The target is a YdhG-like domain-containing protein from Actinomycetota.

Target sequence: MAVDSAVADYIAGLPDGRREIVRAVHERIRVEVPELEVRMWTRFIGYGHYHYRYASGREGDWFPVGLTNNKQYVSLYICAADQEGYLAEANAERLGRVSVGKSCIRFRRLDDLDIDVAGELVRRAAHLVAAGRFAM

Starting nanobody, numbered sequentially like the target: QVQLQESGGGLVQAGGSLRLSCAASGTTFSNLNMGWYRQAPGKERELVAGINTDGDTVYADSVKSRFTISRDNAKNTVYLQMNSLKPEDTAVYYCAAINLRDPGTLYWGQGTQVTVSS

Computed backbone of the complex, before any changes:
Amino acid sequence: MAVDSAVADYIAGLPDGRREIVRAVHERIRVEVPELEVRMWTRFIGYGHYHYRYASGREGDWFPVGLTNNKQYVSLYICAADQEGYLAEANAERLGRVSVGKSCIRFRRLDDLDIDVAGELVRRAAHLVAAGRFAM
Amino acid sequence: QVQLQESGGGLVQAGGSLRLSCAASGTTFSNLNMGWYRQAPGKERELVAGINTDGDTVYADSVKSRFTISRDNAKNTVYLQMNSLKPEDTAVYYCAAINLRDPGTLYWGQGTQVTVSS
Repeated sequence: MAVDSAVADYIAGLPDGRREIVRAVHERIRVEVPELEVRMWTRFIGYGHYHYRYASGREGDWFPVGLTNNKQYVSLYICAADQEGYLAEANAERLGRVSVGKSCIRFRRLDDLDIDVAGELVRRAAHLVAAGRFAM
Repeated sequence: QVQLQESGGGLVQAGGSLRLSCAASGTTFSNLNMGWYRQAPGKERELVAGINTDGDTVYADSVKSRFTISRDNAKNTVYLQMNSLKPEDTAVYYCAAINLRDPGTLYWGQGTQVTVSS
């Protein structure tokens, strides 16, 4: 499984506090889905890849799981859906002291995030996306 | 659709400088996360630098302190200032973008050649 060297550079370059949070979540994602190729997508750490084409003709490439640091918060992306809708939104109450919108989980401190639930969702997202159940 | 057009590549001696530009069109520029990638012959395309919509930057360790990414939202342009160039910086440099208001696509420019002679 390949890891883009720019990912290590990105994490190493983050401010103290944010670097430790991002590293911890990154390592948990790697444990849960070691089969997913890890690359930088501009400033997103992207885990895996899928191609989509909607009936409207909208088409592109994206990642089932993503992670990035923002000025105000860290964002974890779970780009999958099931019968209940966006996986992240359907599990928002289990994720801790986070803000969730669609695929995006936002938090400021590592202990704001229930990392075990996040890991579960990451694993489920990889399976759902492999079965064609992606959502952005 | 986002369109990206690079310029500013060329031949330069080691120790020299170049400034790459990437003009973006087709969407609101202030919604774009921008990046520069490079691909040397026989190697994988790699991220060189990125800049988000609020101005935070990331650099590959191999170019840190020598390269600076910046953006000018008024000109819809991202720049890569490359100083202290080395022969190993020789590559095709690609501009890349993600539209945060319509995510799910990584857009690419056509690329511009940078050649650093020893």

All structures and outcomes here are computed predictions, and no affinity was measured.

## Round 1

Leu100Ala + Gly104Pro was expected to reduce affinity sharply, and the starting design remained the reference. In CDR3, Leu100 had packed against target Phe44, and the Gly104 backbone had hydrogen-bonded to target Tyr52. The variant could not be placed reliably. Alanine offers less hydrophobic surface and proline restricts the backbone, so either could have been responsible.

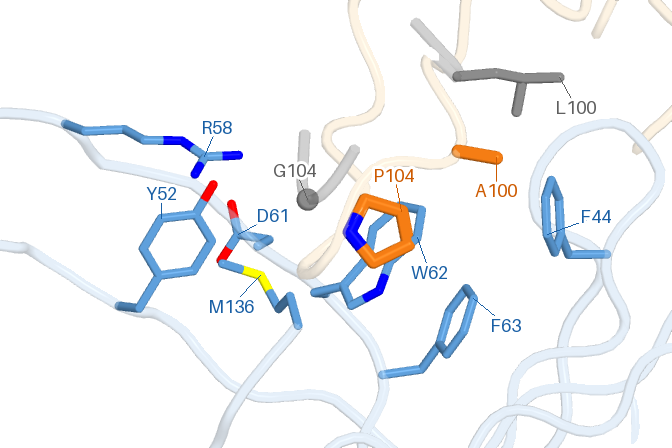
Gly104Pro and Leu100Ala overlaid on the earlier pose near target Phe44 and Tyr52, with old side chains gray, new ones orange and target residues blue. Each close-up shows one of several predicted models, with close polar atoms joined by dashes; some don't hold up in repeat predictions, and the text doesn't count them.

## Round 2

Asn52Asp + Gly104Arg had a large positive predicted effect and became the reference. In CDR2, Asp52 kept asparagine's packing against target Arg43 and added a salt bridge, as did the unchanged binder Asp56. Arg104 retained the backbone bond to target Tyr52 and gained a hydrogen bond to target Tyr54, though it lay near the like-charged target Arg58. Charge pairing at Arg43 plausibly helped, but neither substitution was tested alone.

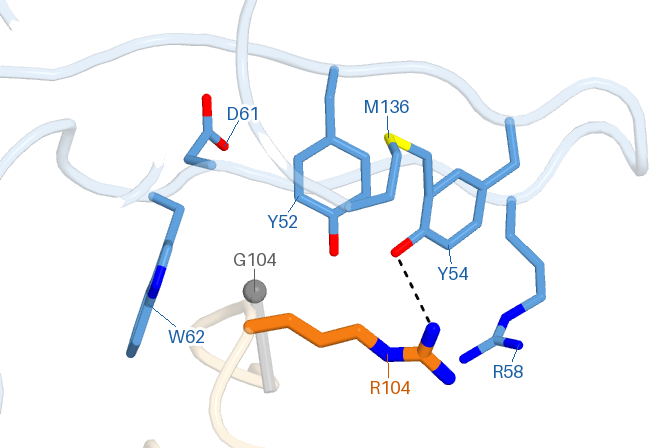
Gly104Arg beside target Tyr52, Tyr54 and Arg58.

## Round 3

With Val58Asn + Thr105Ser, the nanobody was more likely to bind, by the model, and both were carried forward. Val58 in CDR2 had packed against target Ala6, Tyr10 and Arg43, whereas asparagine hydrogen-bonded to Arg43 and the target Thr42 backbone. In CDR3, Thr105 had rested on target Tyr52 and bonded to the target Asp61 backbone; serine bonded to Tyr52 instead. These polar contacts may have outweighed losses elsewhere, including binder Asp56's salt bridge.

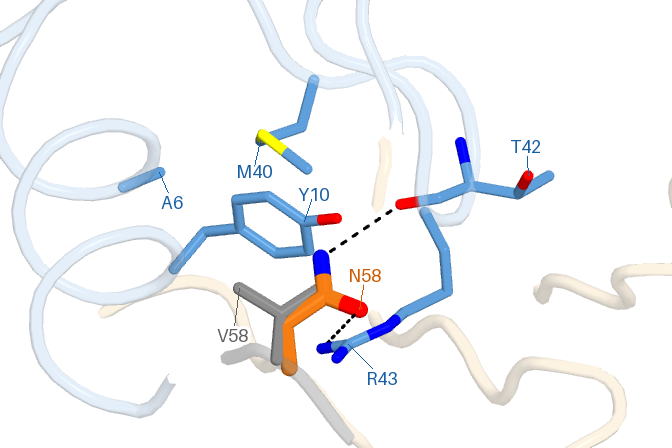
Val58Asn among target Ala6, Tyr10, Thr42 and Arg43.

## Round 4

Pro103Leu + Arg104Gly + Leu106Gln was expected to enhance affinity and became the reference. Pro103 had touched target Tyr77; leucine packed against both Tyr77 and Trp62 and made a backbone hydrogen bond to target Arg58. Glycine gave up arginine's contact with target Met136 but recovered the backbone bond to target Tyr52. Gln106 stayed against target Trp41 without leucine's reach to Trp62. CDR3 may have fitted the aromatic surface better, though the three contributions could not be separated.

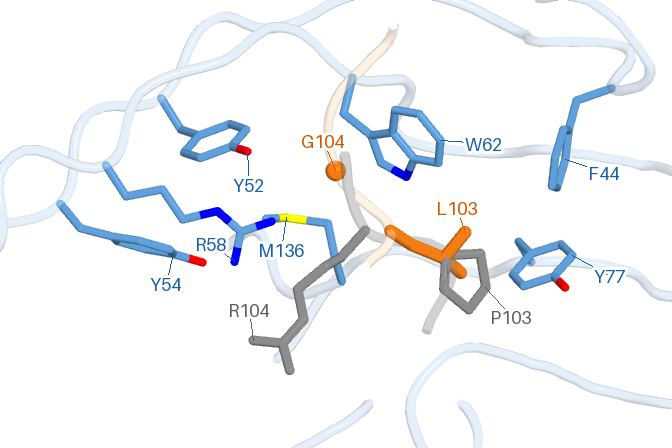
Pro103Leu and Arg104Gly near target Tyr52, Trp62, Tyr77 and Met136.

## Round 5

The predicted effect of Asn33Val + Asp56Glu + Asp102Ile was neutral, and the reference stayed. In CDR1, Val33 extended asparagine's packing from target Arg43 to Thr42. Glu56 kept the backbone bond to Arg43 and also reached target Lys71. Ile102 lost aspartate's salt bridge, scarcely contacting target Arg58. Either the gains offset the losses or none mattered much.

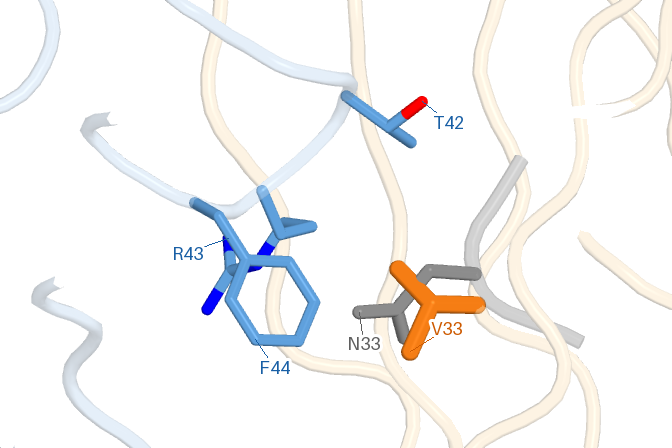
Asn33Val next to target Thr42, Arg43 and Phe44.

## Round 6

Gly35Ser + Gly104Leu + Ser105His made binding far less likely, by the model, and was discarded. Gly35 in CDR1 had only grazed target Thr42, while the Gly104 backbone and Ser105 had both bonded to target Tyr52. No dependable pose emerged. Enlarging two neighbouring residues may have crowded that tyrosine.

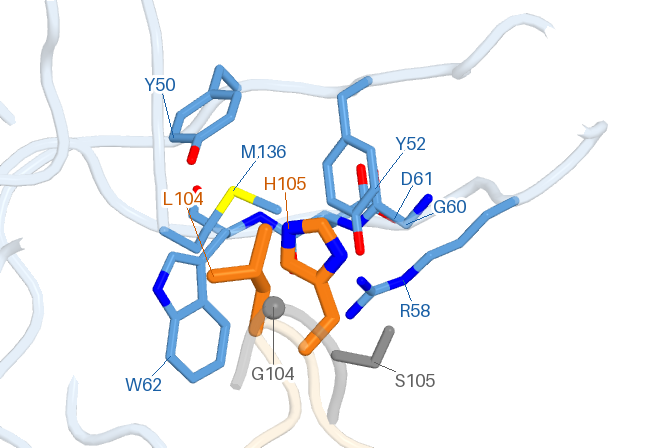
Ser105His and Gly104Leu overlaid on the earlier pose near target Tyr52, Arg58 and Trp62.

## Round 7

For Thr57Tyr + Gly104Gln, the predicted effect was strongly negative, leaving the reference unchanged. Position 57 in CDR2 kept its backbone bond to target Arg43. Gln104 kept glycine's bond to target Tyr52 and added hydrogen bonds to Tyr52 and target Arg58. However, binder Asp102 and Leu103 lost their bonds to Arg58, and binder Asn58 stopped packing on Arg43. The new bonds may have come at the expense of better ones.

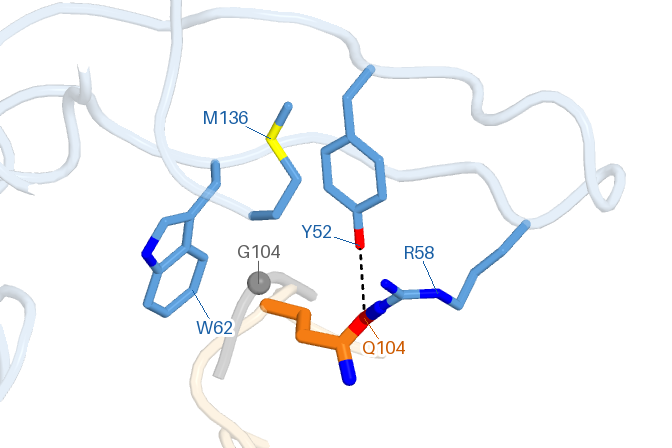
Gly104Gln beside target Tyr52, Arg58 and Trp62.

## Round 8

Asn33Phe + Ile98Val + Ser105Lys was expected to reduce affinity greatly and was dropped. The nanobody took a different pose, with Phe33 still against target Arg43. Ile98 in CDR3 had packed against target Trp41, Phe44 and Trp62, but the shorter valine reached only Trp62. Lys105 exchanged serine's hydrogen bond for packing on target Tyr52 and Met136. Weakening both CDR3 anchors might explain the shift.

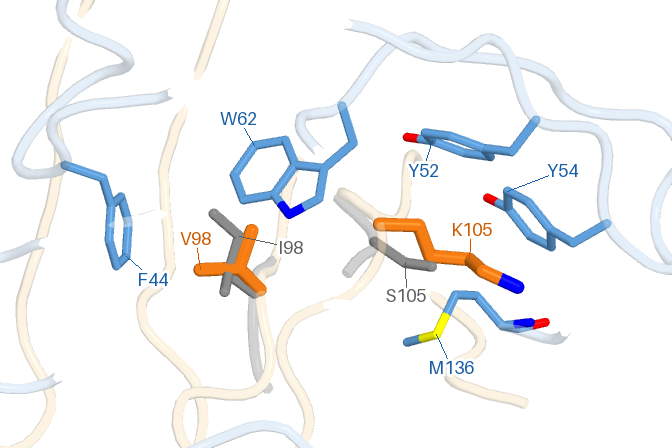
Ser105Lys and Ile98Val near target Phe44, Tyr52 and Trp62, with the old binder overlaid on the new pose.

## Round 9

Asp52Phe + Gly104Asn had a large negative predicted effect, so the reference stood. The model found no convincing placement. Phenylalanine could not reproduce Asp52's salt bridge to target Arg43, and asparagine may have disturbed the backbone bond from position 104 to target Tyr52.

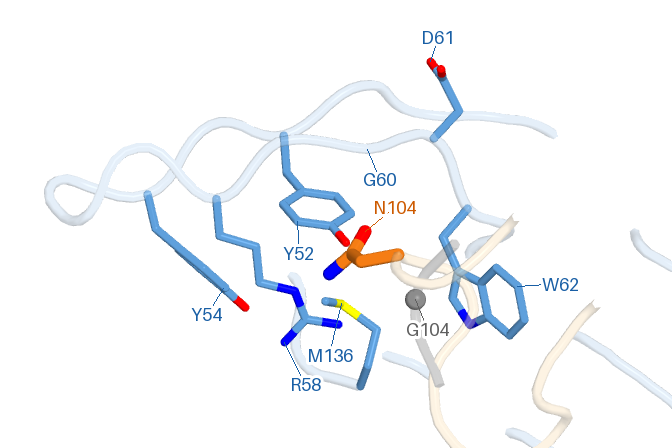
Gly104Asn overlaid on the earlier pose near target Tyr52, Tyr54 and Arg58.

## Round 10

With Asp52Tyr + Gly104Ile, predicted affinity fell steeply, and neither was kept. The pose was again uncertain. Tyrosine put an uncharged ring where aspartate had paired with target Arg43, while branched isoleucine may have strained the loop beside target Tyr52. Bulk alone was an incomplete explanation at position 104, which had earlier accommodated arginine.

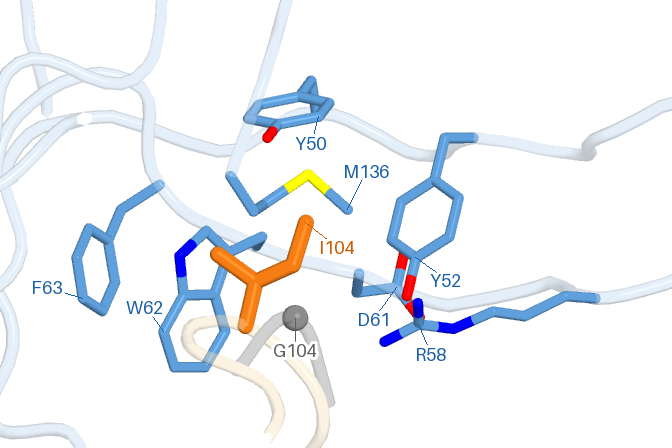
Gly104Ile overlaid on the earlier pose near target Tyr52, Arg58 and Trp62.

## Round 11

Tyr59Arg + Asp102Glu left expected affinity about the same and did not replace the reference. Position 59 in CDR2 only brushed target Asp9, before and after. Glu102 kept the negative charge but lost the salt bridge to target Arg58. Together with round 5, this suggested that the bridge was dispensable.

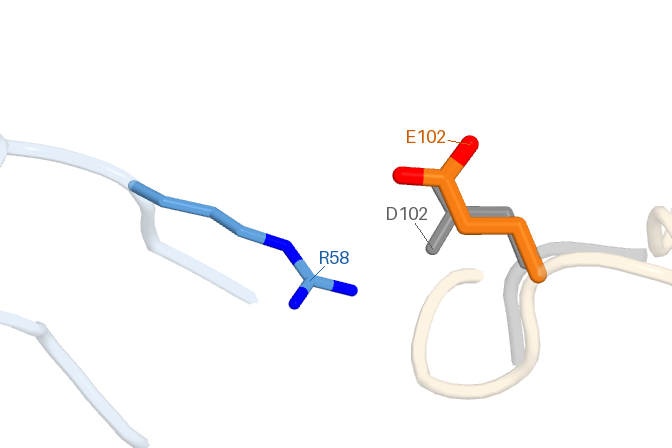
Asp102Glu beside target Arg58.

## Round 12

By the model, Ile51Trp + Gln106Ser was much less likely to bind, and it was set aside. Ile51 in CDR2 had hardly touched target Arg43, while Gln106 had packed against target Trp41. The variant had no reliable pose. Serine may have been too short for Trp41, or tryptophan may have distorted CDR2.

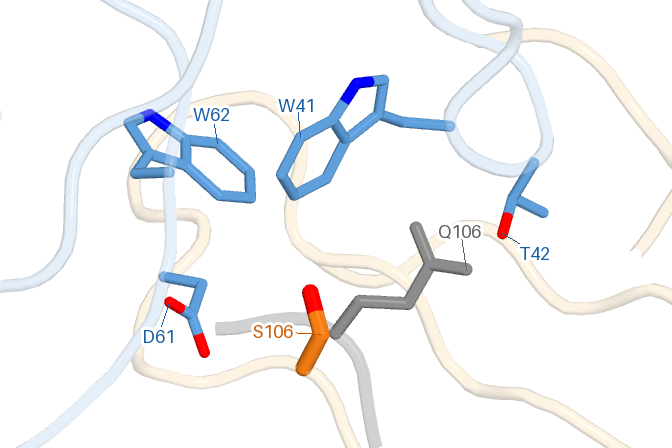
Gln106Ser overlaid on the earlier pose near target Trp41, Thr42 and Trp62.

## Round 13

Ile51Trp + Asp52Glu was expected to reduce affinity severely, and the reference was retained. No trustworthy pose was found. Glutamate preserved the charge facing target Arg43, but its extra length may have spoiled the salt bridge. Tryptophan at binder position 51, shared with the previous round, was also suspect.

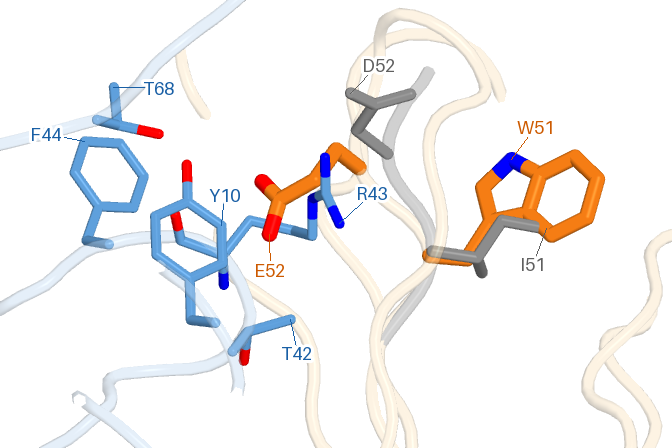
Asp52Glu and Ile51Trp overlaid on the earlier pose near target Thr42, Arg43 and Phe44.

## Round 14

The predicted effect of Tyr59Phe + Gln106Glu was strongly negative, and the pair was rejected. Phe59 stayed marginal to target Asp9. Glu106 kept the packing on target Trp41 and gained a hydrogen bond to target Thr42. Elsewhere, binder Glu44 lost its salt bridge to target Arg39, and binder Asn58 and Asp61 lost contacts with target Tyr10 and Asp9, respectively. Burying a charge beside tryptophan may have been costly, but the contacts did not clearly explain so large a drop.

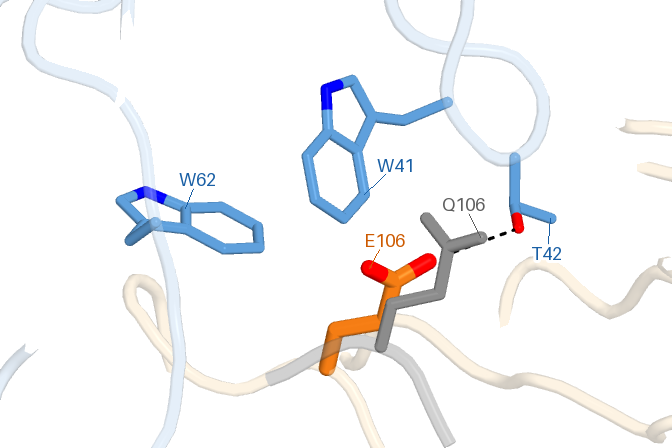
Gln106Glu beside target Trp41, Thr42 and Trp62.

## Round 15

Ile98Val + Ser105Tyr was expected to reduce affinity substantially and was not adopted. Val98 kept target Phe44 and Trp62 but lost Trp41. Tyr105 packed against target Tyr52 and Tyr54 in place of serine's hydrogen bond, and framework Tyr37 lost its bond to the target Met40 backbone. As in round 8, a smaller residue at 98 and a larger one at 105 appeared to fit poorly together.

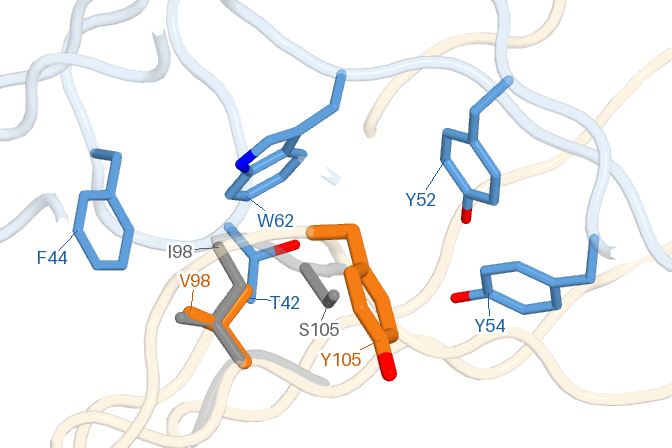
Ser105Tyr and Ile98Val near target Phe44, Tyr52, Tyr54 and Trp62, with the old binder overlaid on the new pose.

## What the predictions favor

The best design came from round 4 and carried Asn52Asp + Val58Asn + Pro103Leu + Thr105Ser + Leu106Gln. Its interface was confidently modelled, and it was predicted to bind far better than the starting nanobody.

Final sequence: QVQLQESGGGLVQAGGSLRLSCAASGTTFSNLNMGWYRQAPGKERELVAGIDTDGDTNYADSVKSRFTISRDNAKNTVYLQMNSLKPEDTAVYYCAAINLRDLGSQYWGQGTQVTVSS

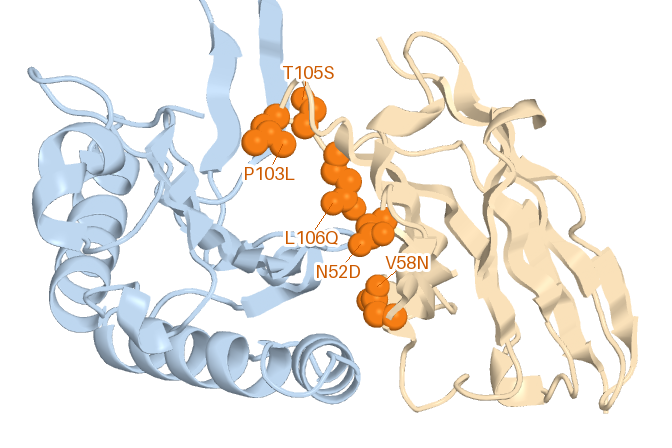
The whole final complex, with the target pale blue, the binder pale orange and side chains that differ from the start as orange spheres.

The predictions favored short polar side chains around target Arg43: aspartate at binder position 52 for a salt bridge and asparagine at 58 for a hydrogen bond. Against target Trp41, Phe44, Trp62 and Tyr77, they favored hydrophobic packing from binder Ile98, Leu100 and Leu103, with uncharged Gln106 alongside. Target Tyr52 was best met by binder Gly104 and Ser105, both hydrogen-bonded to it, while framework Tyr37 held the backbone of target Met40 and Thr42. Binder position 102 appeared tolerant.

The changes to avoid, all seen only in combinations, were aromatics or glutamate at binder position 52, tryptophan at 51, smaller residues at 98 or 100, bulky ones at 105, and serine or glutamate at 106. Every replacement of Gly104 except arginine also accompanied a large predicted loss.